The starting design is a nanobody modelled against a cyanovirin-N family protein from leotiomyceta.

Target: MTFYHTAEDIHIDDGHVLKARLQKADGEWEDAEIDLNNHIGNDNGNFVWDGENFSESAEDIHFALEGDGDVPVLRATLMDVEGNGQARDLNLGERISNQDGSFCYGEHSHSGID

Starting nanobody: QVKLEESGGGSVQAGGSLRLSCAASGHSISIHTTGWFRQVPGKEREGVARISGSGRYTWYADSVRDRFTISQDNAKNTVYLQMNSLKLEDTAIYYCTLLGVRDRSSSKLVNVWGQGTQVTVSS

Co-folded model of the target and the binder:
Amino acid sequence: MTFYHTAEDIHIDDGHVLKARLQKADGEWEDAEIDLNNHIGNDNGNFVWDGENFSESAEDIHFALEGDGDVPVLRATLMDVEGNGQARDLNLGERISNQDGSFCYGEHSHSGID
Amino acid sequence: QVKLEESGGGSVQAGGSLRLSCAASGHSISIHTTGWFRQVPGKEREGVARISGSGRYTWYADSVRDRFTISQDNAKNTVYLQMNSLKLEDTAIYYCTLLGVRDRSSSKLVNVWGQGTQVTVSS
């Protein structure tokens, strides 16, 4: 499940720390954060999951809402091997979820749906 | 602080080979594109070869394609340039470079340069 629907005040600090208030199962809200540099890399100007330290070779890093406000997107310009900056989007909902008020990183989110 | 230390430059006759090395410290090459540029006096620096931090992607200037090979050893934090079939026009100062490093104060991408090593090809 994408974390967006149970999150507010979503933002990125220092170019790599995703922060929000996340709703717990009991309805209460909790401050949460996850360091995206532990999970996202830059390979030849593309975001890669299961990578690291993407922010060290990126600029214009920010969070945005897409798809009529439903898609939590990381945006940045990433350097490629040709020396060009590539504007890229990554759907954070692919691997990041809210688990009882905490961010959880995992494999593709559809794995528990049959 | 990031430091880049080039070695392996020198003089060689045309048709010969040299291997350049660039040892990095203070930063991991596995998270950046690393490369080589060269400069002939009176001309602008030009890119020669680049390799992604993963090692999966390479780029070569047309003038060196099939003669030069870039590689990396992440355990030694070192990038290499194997230069074969050297020509007189390969004479230049060669610089090791980390490309597109985020400068924390400006949030802009900048290049980090080594001191350069001279390669001289003679007939």

Numbering is sequential along each chain, with no antibody scheme applied. The structures are computed, so every effect on binding is a prediction rather than a measurement.

The binder's CDR1 lies against target Glu52, Asn53, Glu56, Ser57 and Val81. CDR2 covers target Asp43, Asn44, Val81 and Glu82. CDR3 meets Glu56 in a short helix, the loop after it, and Met79 on a strand. Each mutant is made from the template, the best design so far, and compared with it.

Mutant 1 is S107W in CDR3, where Ser107 grazes target Glu59 and Asp60. It would seem that S107W leaves predicted affinity lower, and the template stays. No reliable pose emerges, perhaps because a bulky indole fits poorly at this acidic edge.

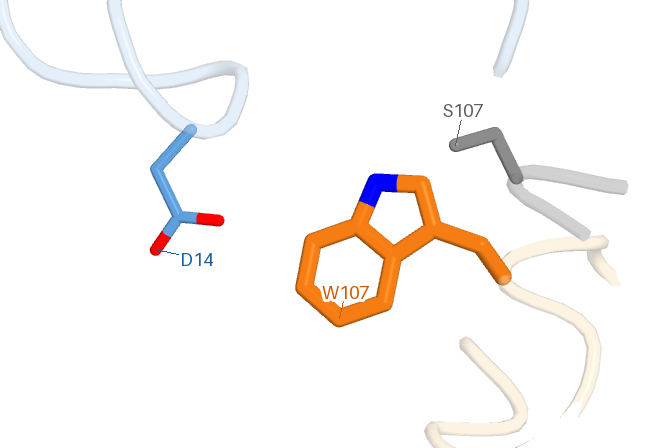
S107W laid onto the template's pose near target Asp14, with the old side chain gray, the new one orange and target residues blue. Throughout, dashed lines are the polar contacts of just the one model drawn; the text follows the consensus of the predictions, so the two can differ.

Mutant 2 pairs R50N and R56I in CDR2. Arg50 hydrogen-bonds to the backbone of target Val81 and Glu82, and Arg56 forms a salt bridge with target Asp43. This variant is expected to gain affinity and becomes the template. Asn50 keeps the bond to Val81 and also packs against it, while Ile56 only brushes Asp43. Binder His32 gains a hydrogen bond to the target's Glu56 backbone, which may help, though Ile31 loses its packing there. The salt bridge appears dispensable, but neither edit can be credited alone.

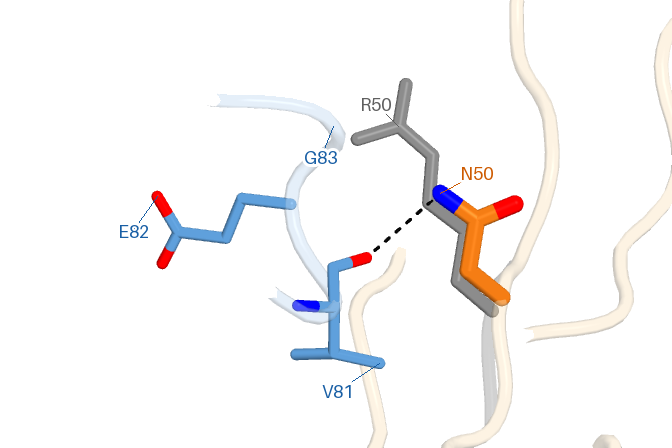
R50N with target Val81, Glu82 and Gly83.

Mutant 3 is L99A in CDR3, where Leu99 lightly touches target Met79 and Gly83. Assessed in the model, it falls far short of the template and is dropped. It has no dependable pose. So little contact hardly explains the loss; the leucine may support the loop's shape.

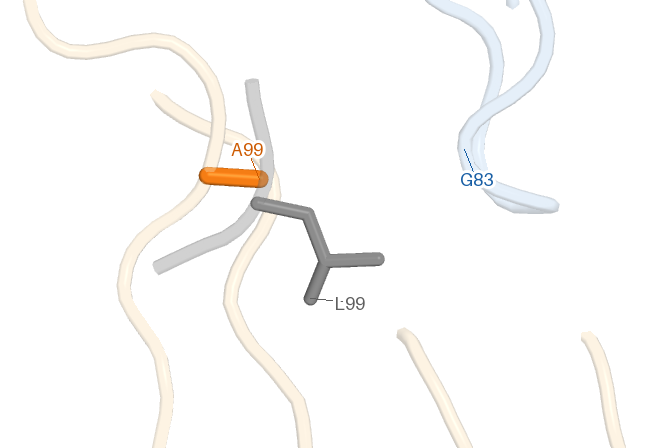
L99A with target Gly83.

Mutant 4 is I56L, at the CDR2 residue that brushes target Asp43. The predicted bond with the target is about as strong as in the template, which is kept. Leu56 is just as peripheral, and the hydrogen bond from binder His32 disappears at no evident cost. Side-chain branching seems unimportant here.

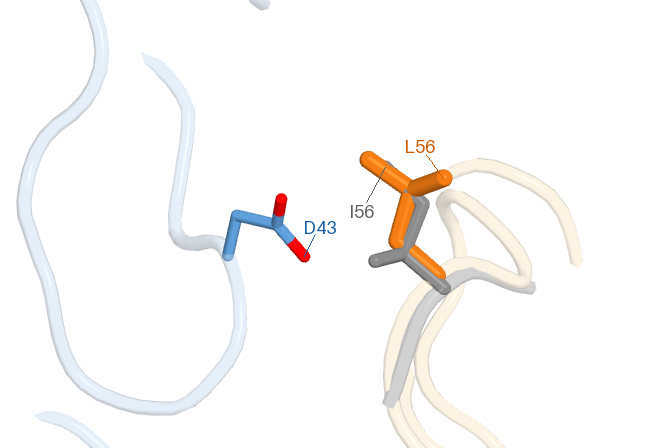
I56L with target Asp43.

Mutant 5 is S52V in CDR2, where Ser52 just reaches target Asp43 and Val81. It would seem that S52V leaves modelled affinity far lower, so Ser52 stays. The complex cannot be placed with confidence. Valine probably crowds the spot and offers no hydroxyl to the nearby carboxylate.

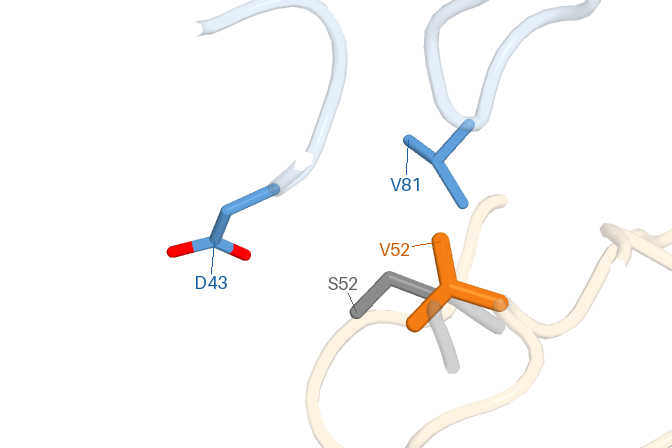
S52V with target Asp43 and Val81.

Mutant 6 is V101R in CDR3, where Val101 skims target Glu56. The variant is predicted to gain affinity and is carried forward. Arg101 also only skims Glu56, and binder His32 loses its hydrogen bond to that residue's backbone. The contacts do not explain the gain, though a positive charge plausibly suits this acidic surface.

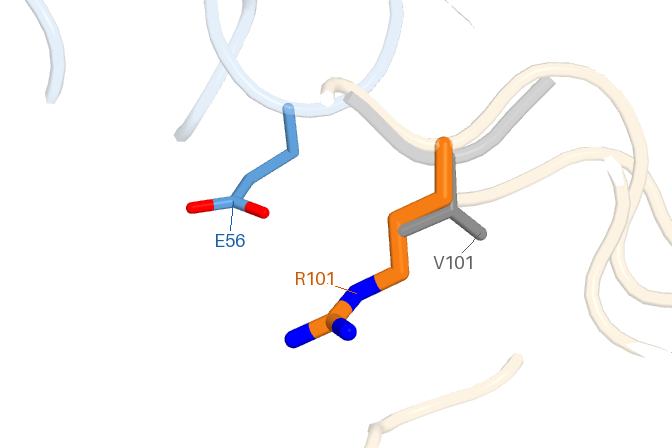
V101R with target Glu56.

Mutant 7 is I31T in CDR1, where Ile31 rests on target Glu52 and Asn53. Assessed by prediction, it outperforms the template and replaces it. Thr31 packs against Glu52 alone. Threonine may suit this polar loop by being less greasy than isoleucine while keeping a branched shape.

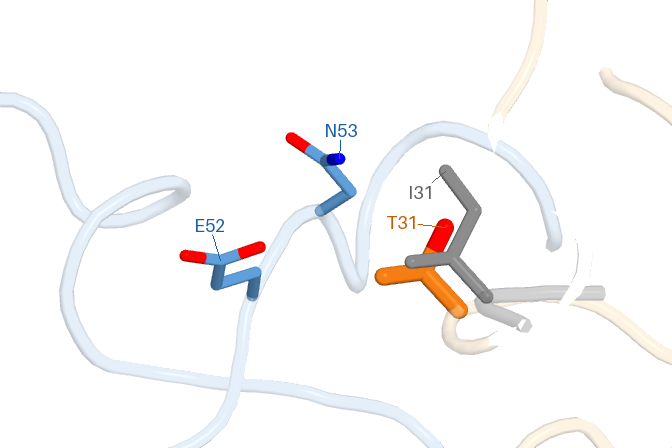
I31T with target Glu52 and Asn53.

Mutant 8 is L109M in CDR3. Leu109 packs against target Ser57, Ala58, Glu59 and Met79, with a backbone hydrogen bond to Glu59. The computed bond with the target is about as strong as before, and the template keeps leucine. Met109 preserves all these contacts, and binder Arg102 adds packing on target Ser55. A flexible hydrophobe of similar size apparently fills the same space.

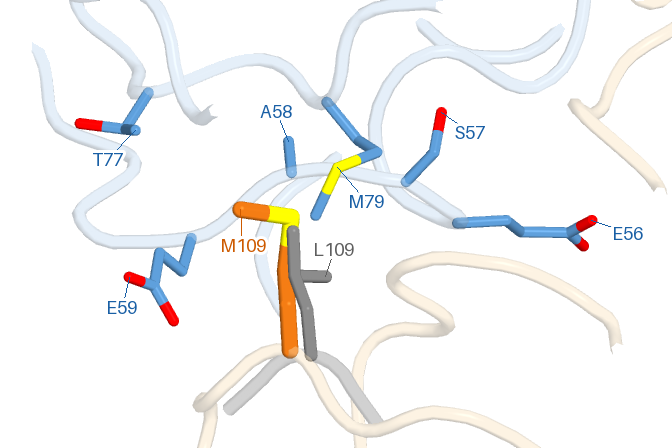
L109M with target Glu56 through Glu59, Thr77 and Met79.

Mutant 9 is G100L in CDR3, where Gly100 has only glancing contact with target Glu56, Ser57 and Met79. It would seem that G100L leaves predicted affinity higher, and it joins the template. Leu100 packs on target Met79 and Gly83, and binder Arg102 gains hydrogen bonds to the backbone of target Ser55 and Ala58. Binder Asn50 loses its packing on Val81, Leu109 its packing on Ala58, and Arg101 a salt bridge it had by now formed with Glu56. Covering a nonpolar patch and anchoring Arg102 probably outweigh these losses.

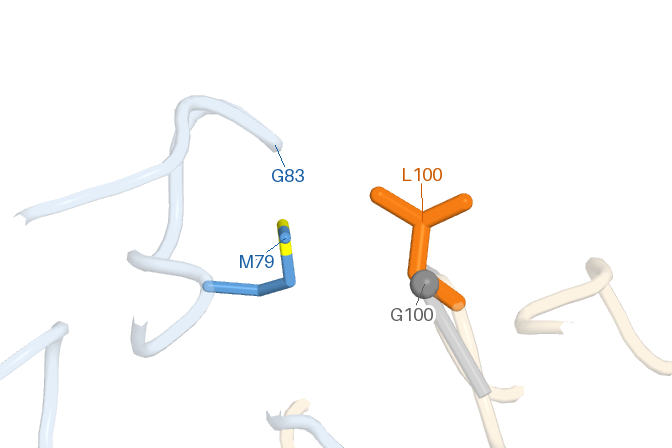
G100L with target Met79 and Gly83.

Mutant 10 combines S54P in CDR2 and L99R in CDR3. Ser54 hydrogen-bonds to target Asp43, and Leu99 lies loosely along target Asp80 through Gly83. The variant is expected to lose much of its affinity and is set aside. No credible pose is found. Proline removes a hydrogen-bond donor and arginine puts charge where a leucine sat, so either could be responsible.

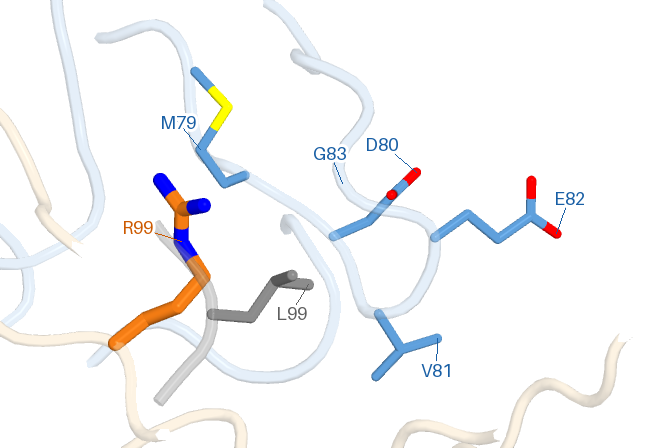
L99R laid onto the template's pose, with target Met79 through Gly83.

Mutant 11 is L109E, where binder Leu109 now packs against target Ser57, Glu59 and Met79. Assessed in the model, it badly underperforms the template, which stands. The pose is uncertain. A carboxylate would likely be repelled by Glu59 and make a poor partner for Met79.

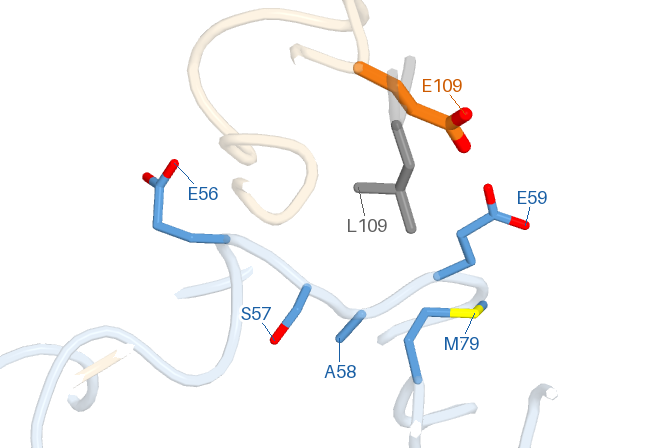
L109E laid onto the template's pose, with target Glu56 through Glu59 and Met79.

Mutant 12 is L109F, replacing the same leucine against target Ser57, Glu59 and Met79. The predicted bond with the target is far weaker, and leucine remains. No pose is convincing. Hydrophobicity alone seems insufficient, since a rigid ring may not fit where leucine and methionine do.

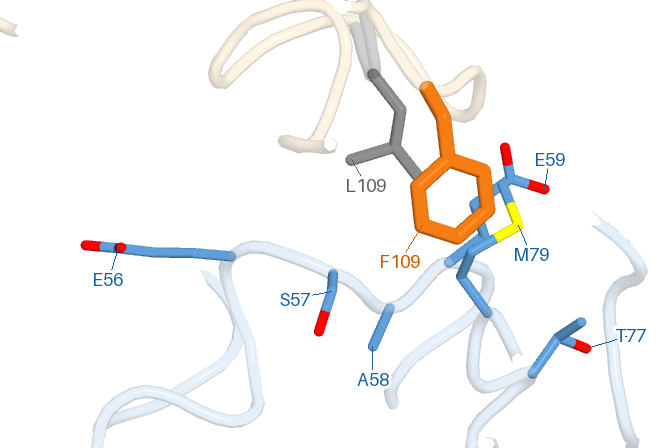
L109F with target Glu56 through Glu59, Thr77 and Met79.

Mutant 13 is R102Q in CDR3. Arg102 hydrogen-bonds to the backbone of target Ser55 and Ala58, packs on Glu56, and pairs with it backbone to backbone. It would seem that R102Q leaves computed affinity much lower, so the edit is discarded. The binder finds no settled pose. Shorter, neutral glutamine probably cannot match arginine's hold on the backbone carbonyls at the helix end.

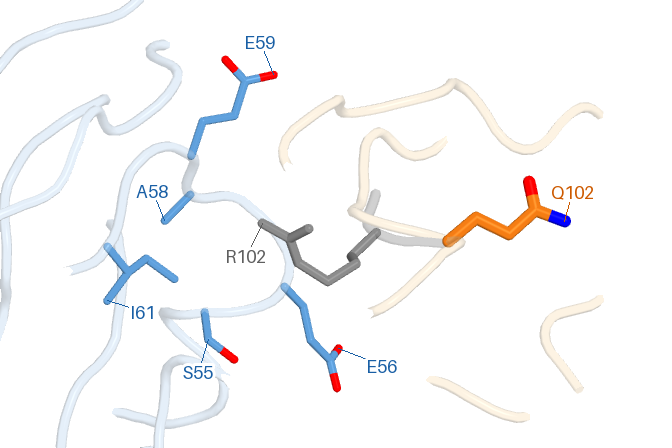
R102Q with target Ser55, Glu56, Ala58, Glu59 and Ile61.

Mutant 14 is H32F in CDR1, where His32 leans on target Ser57. The variant is predicted to lose a great deal of affinity, and the template is unchanged. Phe32 packs on target Glu56 instead. A larger ring with no polar atoms may be ill suited to this polar surface.

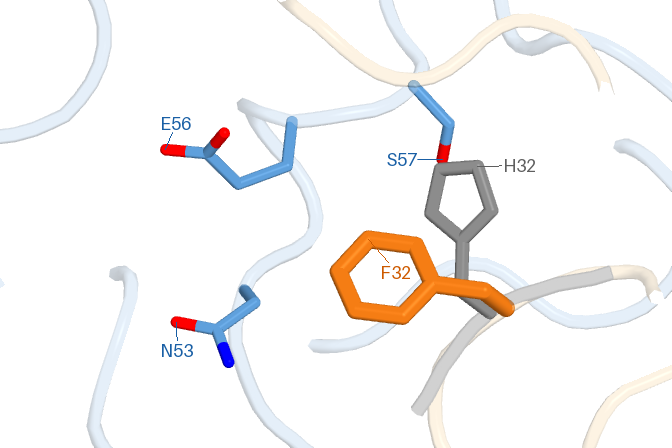
H32F with target Asn53, Glu56 and Ser57.

Mutant 15 pairs T58M in CDR2 with L109V in CDR3. Thr58 grazes target Val81, and Leu109 packs against target Ser57, Glu59 and Met79. Assessed by prediction, it falls well behind the template and is not kept. The pose shifts, with Met58 still grazing Val81 and Val109 retaining only Met79. Binder His32 and Arg101 gain hydrogen bonds to target Glu56, but His32 leaves Ser57 and Leu100 leaves Met79 and Gly83. Valine may be too short, although its effect cannot be separated from that of T58M.

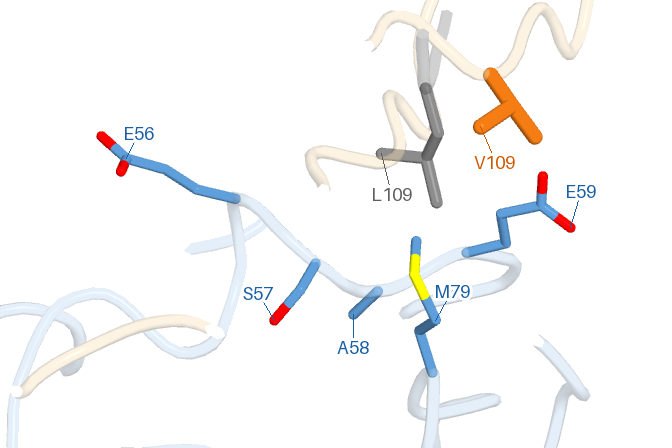
L109V with target Glu56 through Glu59 and Met79.

Mutant 16 is Y57M in CDR2, where Tyr57 lies across target Asp43, Asn44 and Val81. The modelled bond with the target is far weaker than in the template, so tyrosine stays. Met57 keeps Asn44 and Val81 but loses Asp43, and the binder shifts. The broad ring probably braces this side of the interface better than a flexible chain.

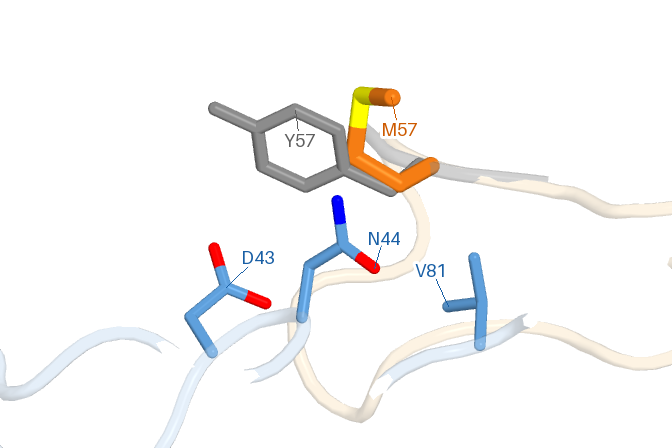
Y57M with target Asp43, Asn44 and Val81.

Mutant 17 is T31S in CDR1, where Thr31 now only brushes target Glu52 and Asn53. It would seem that T31S leaves predicted affinity far lower, and threonine is retained. Ser31 hydrogen-bonds to Glu52, and binder Leu109 regains its Ala58 packing and Glu59 backbone bond, while Arg102 loses its bond to target Ser55. These changes do not readily explain so large a drop; threonine's methyl group may help shape the loop.

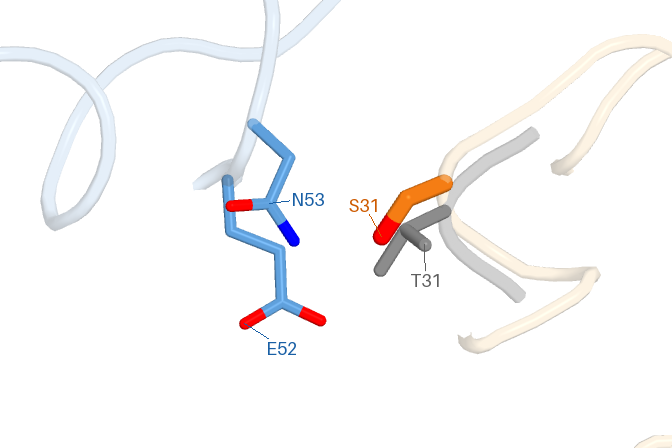
T31S with target Glu52 and Asn53.

The best design overall is mutant 9, carrying I31T, R50N, R56I, G100L and V101R. It is predicted to bind far better than the start, and its interface is modelled with confidence.

Final nanobody: QVKLEESGGGSVQAGGSLRLSCAASGHSISTHTTGWFRQVPGKEREGVANISGSGIYTWYADSVRDRFTISQDNAKNTVYLQMNSLKLEDTAIYYCTLLLRRDRSSSKLVNVWGQGTQVTVSS

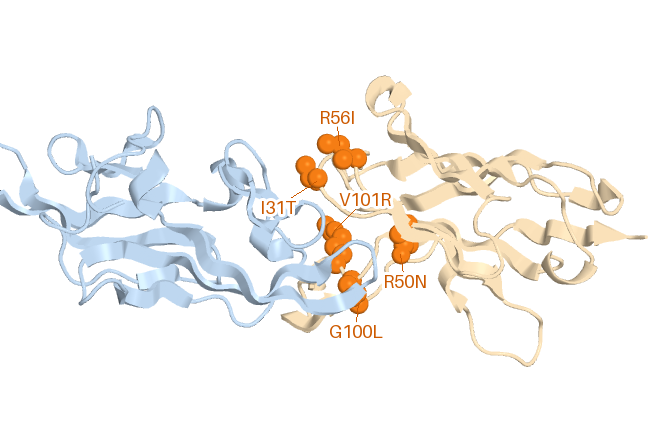
The final complex, with the target pale blue, the binder pale orange and side chains that differ from the start as orange spheres.

Against this target, the predictions favor arginines in CDR3 facing the helix. Binder Arg102 grips the backbone from target Ser55 to Ala58, Arg104 forms a salt bridge with Glu56, and arginine is preferred to valine at 101. Target Met79 calls for aliphatic partners, with leucine at binder position 100 and leucine or methionine at 109. Leu99 is worth keeping despite its slight contact.

Target Val81 is enclosed by binder Thr33, Tyr57 and Trp59, with Asn50 bonding to its backbone. Target Asp43 takes hydrogen bonds from the small Ser52 and Ser54 and packing from Tyr57, and seems not to need a salt bridge from binder position 56. In CDR1, the models favor threonine at 31 and histidine at 32.

The predictions argue against large aromatic replacements at binder positions 32, 107 and 109, an acid at 109, and valine at 52. They also disfavor trimming Thr31, Tyr57, Leu99 or Arg102, even when, as at position 31, the smaller residue adds a hydrogen bond.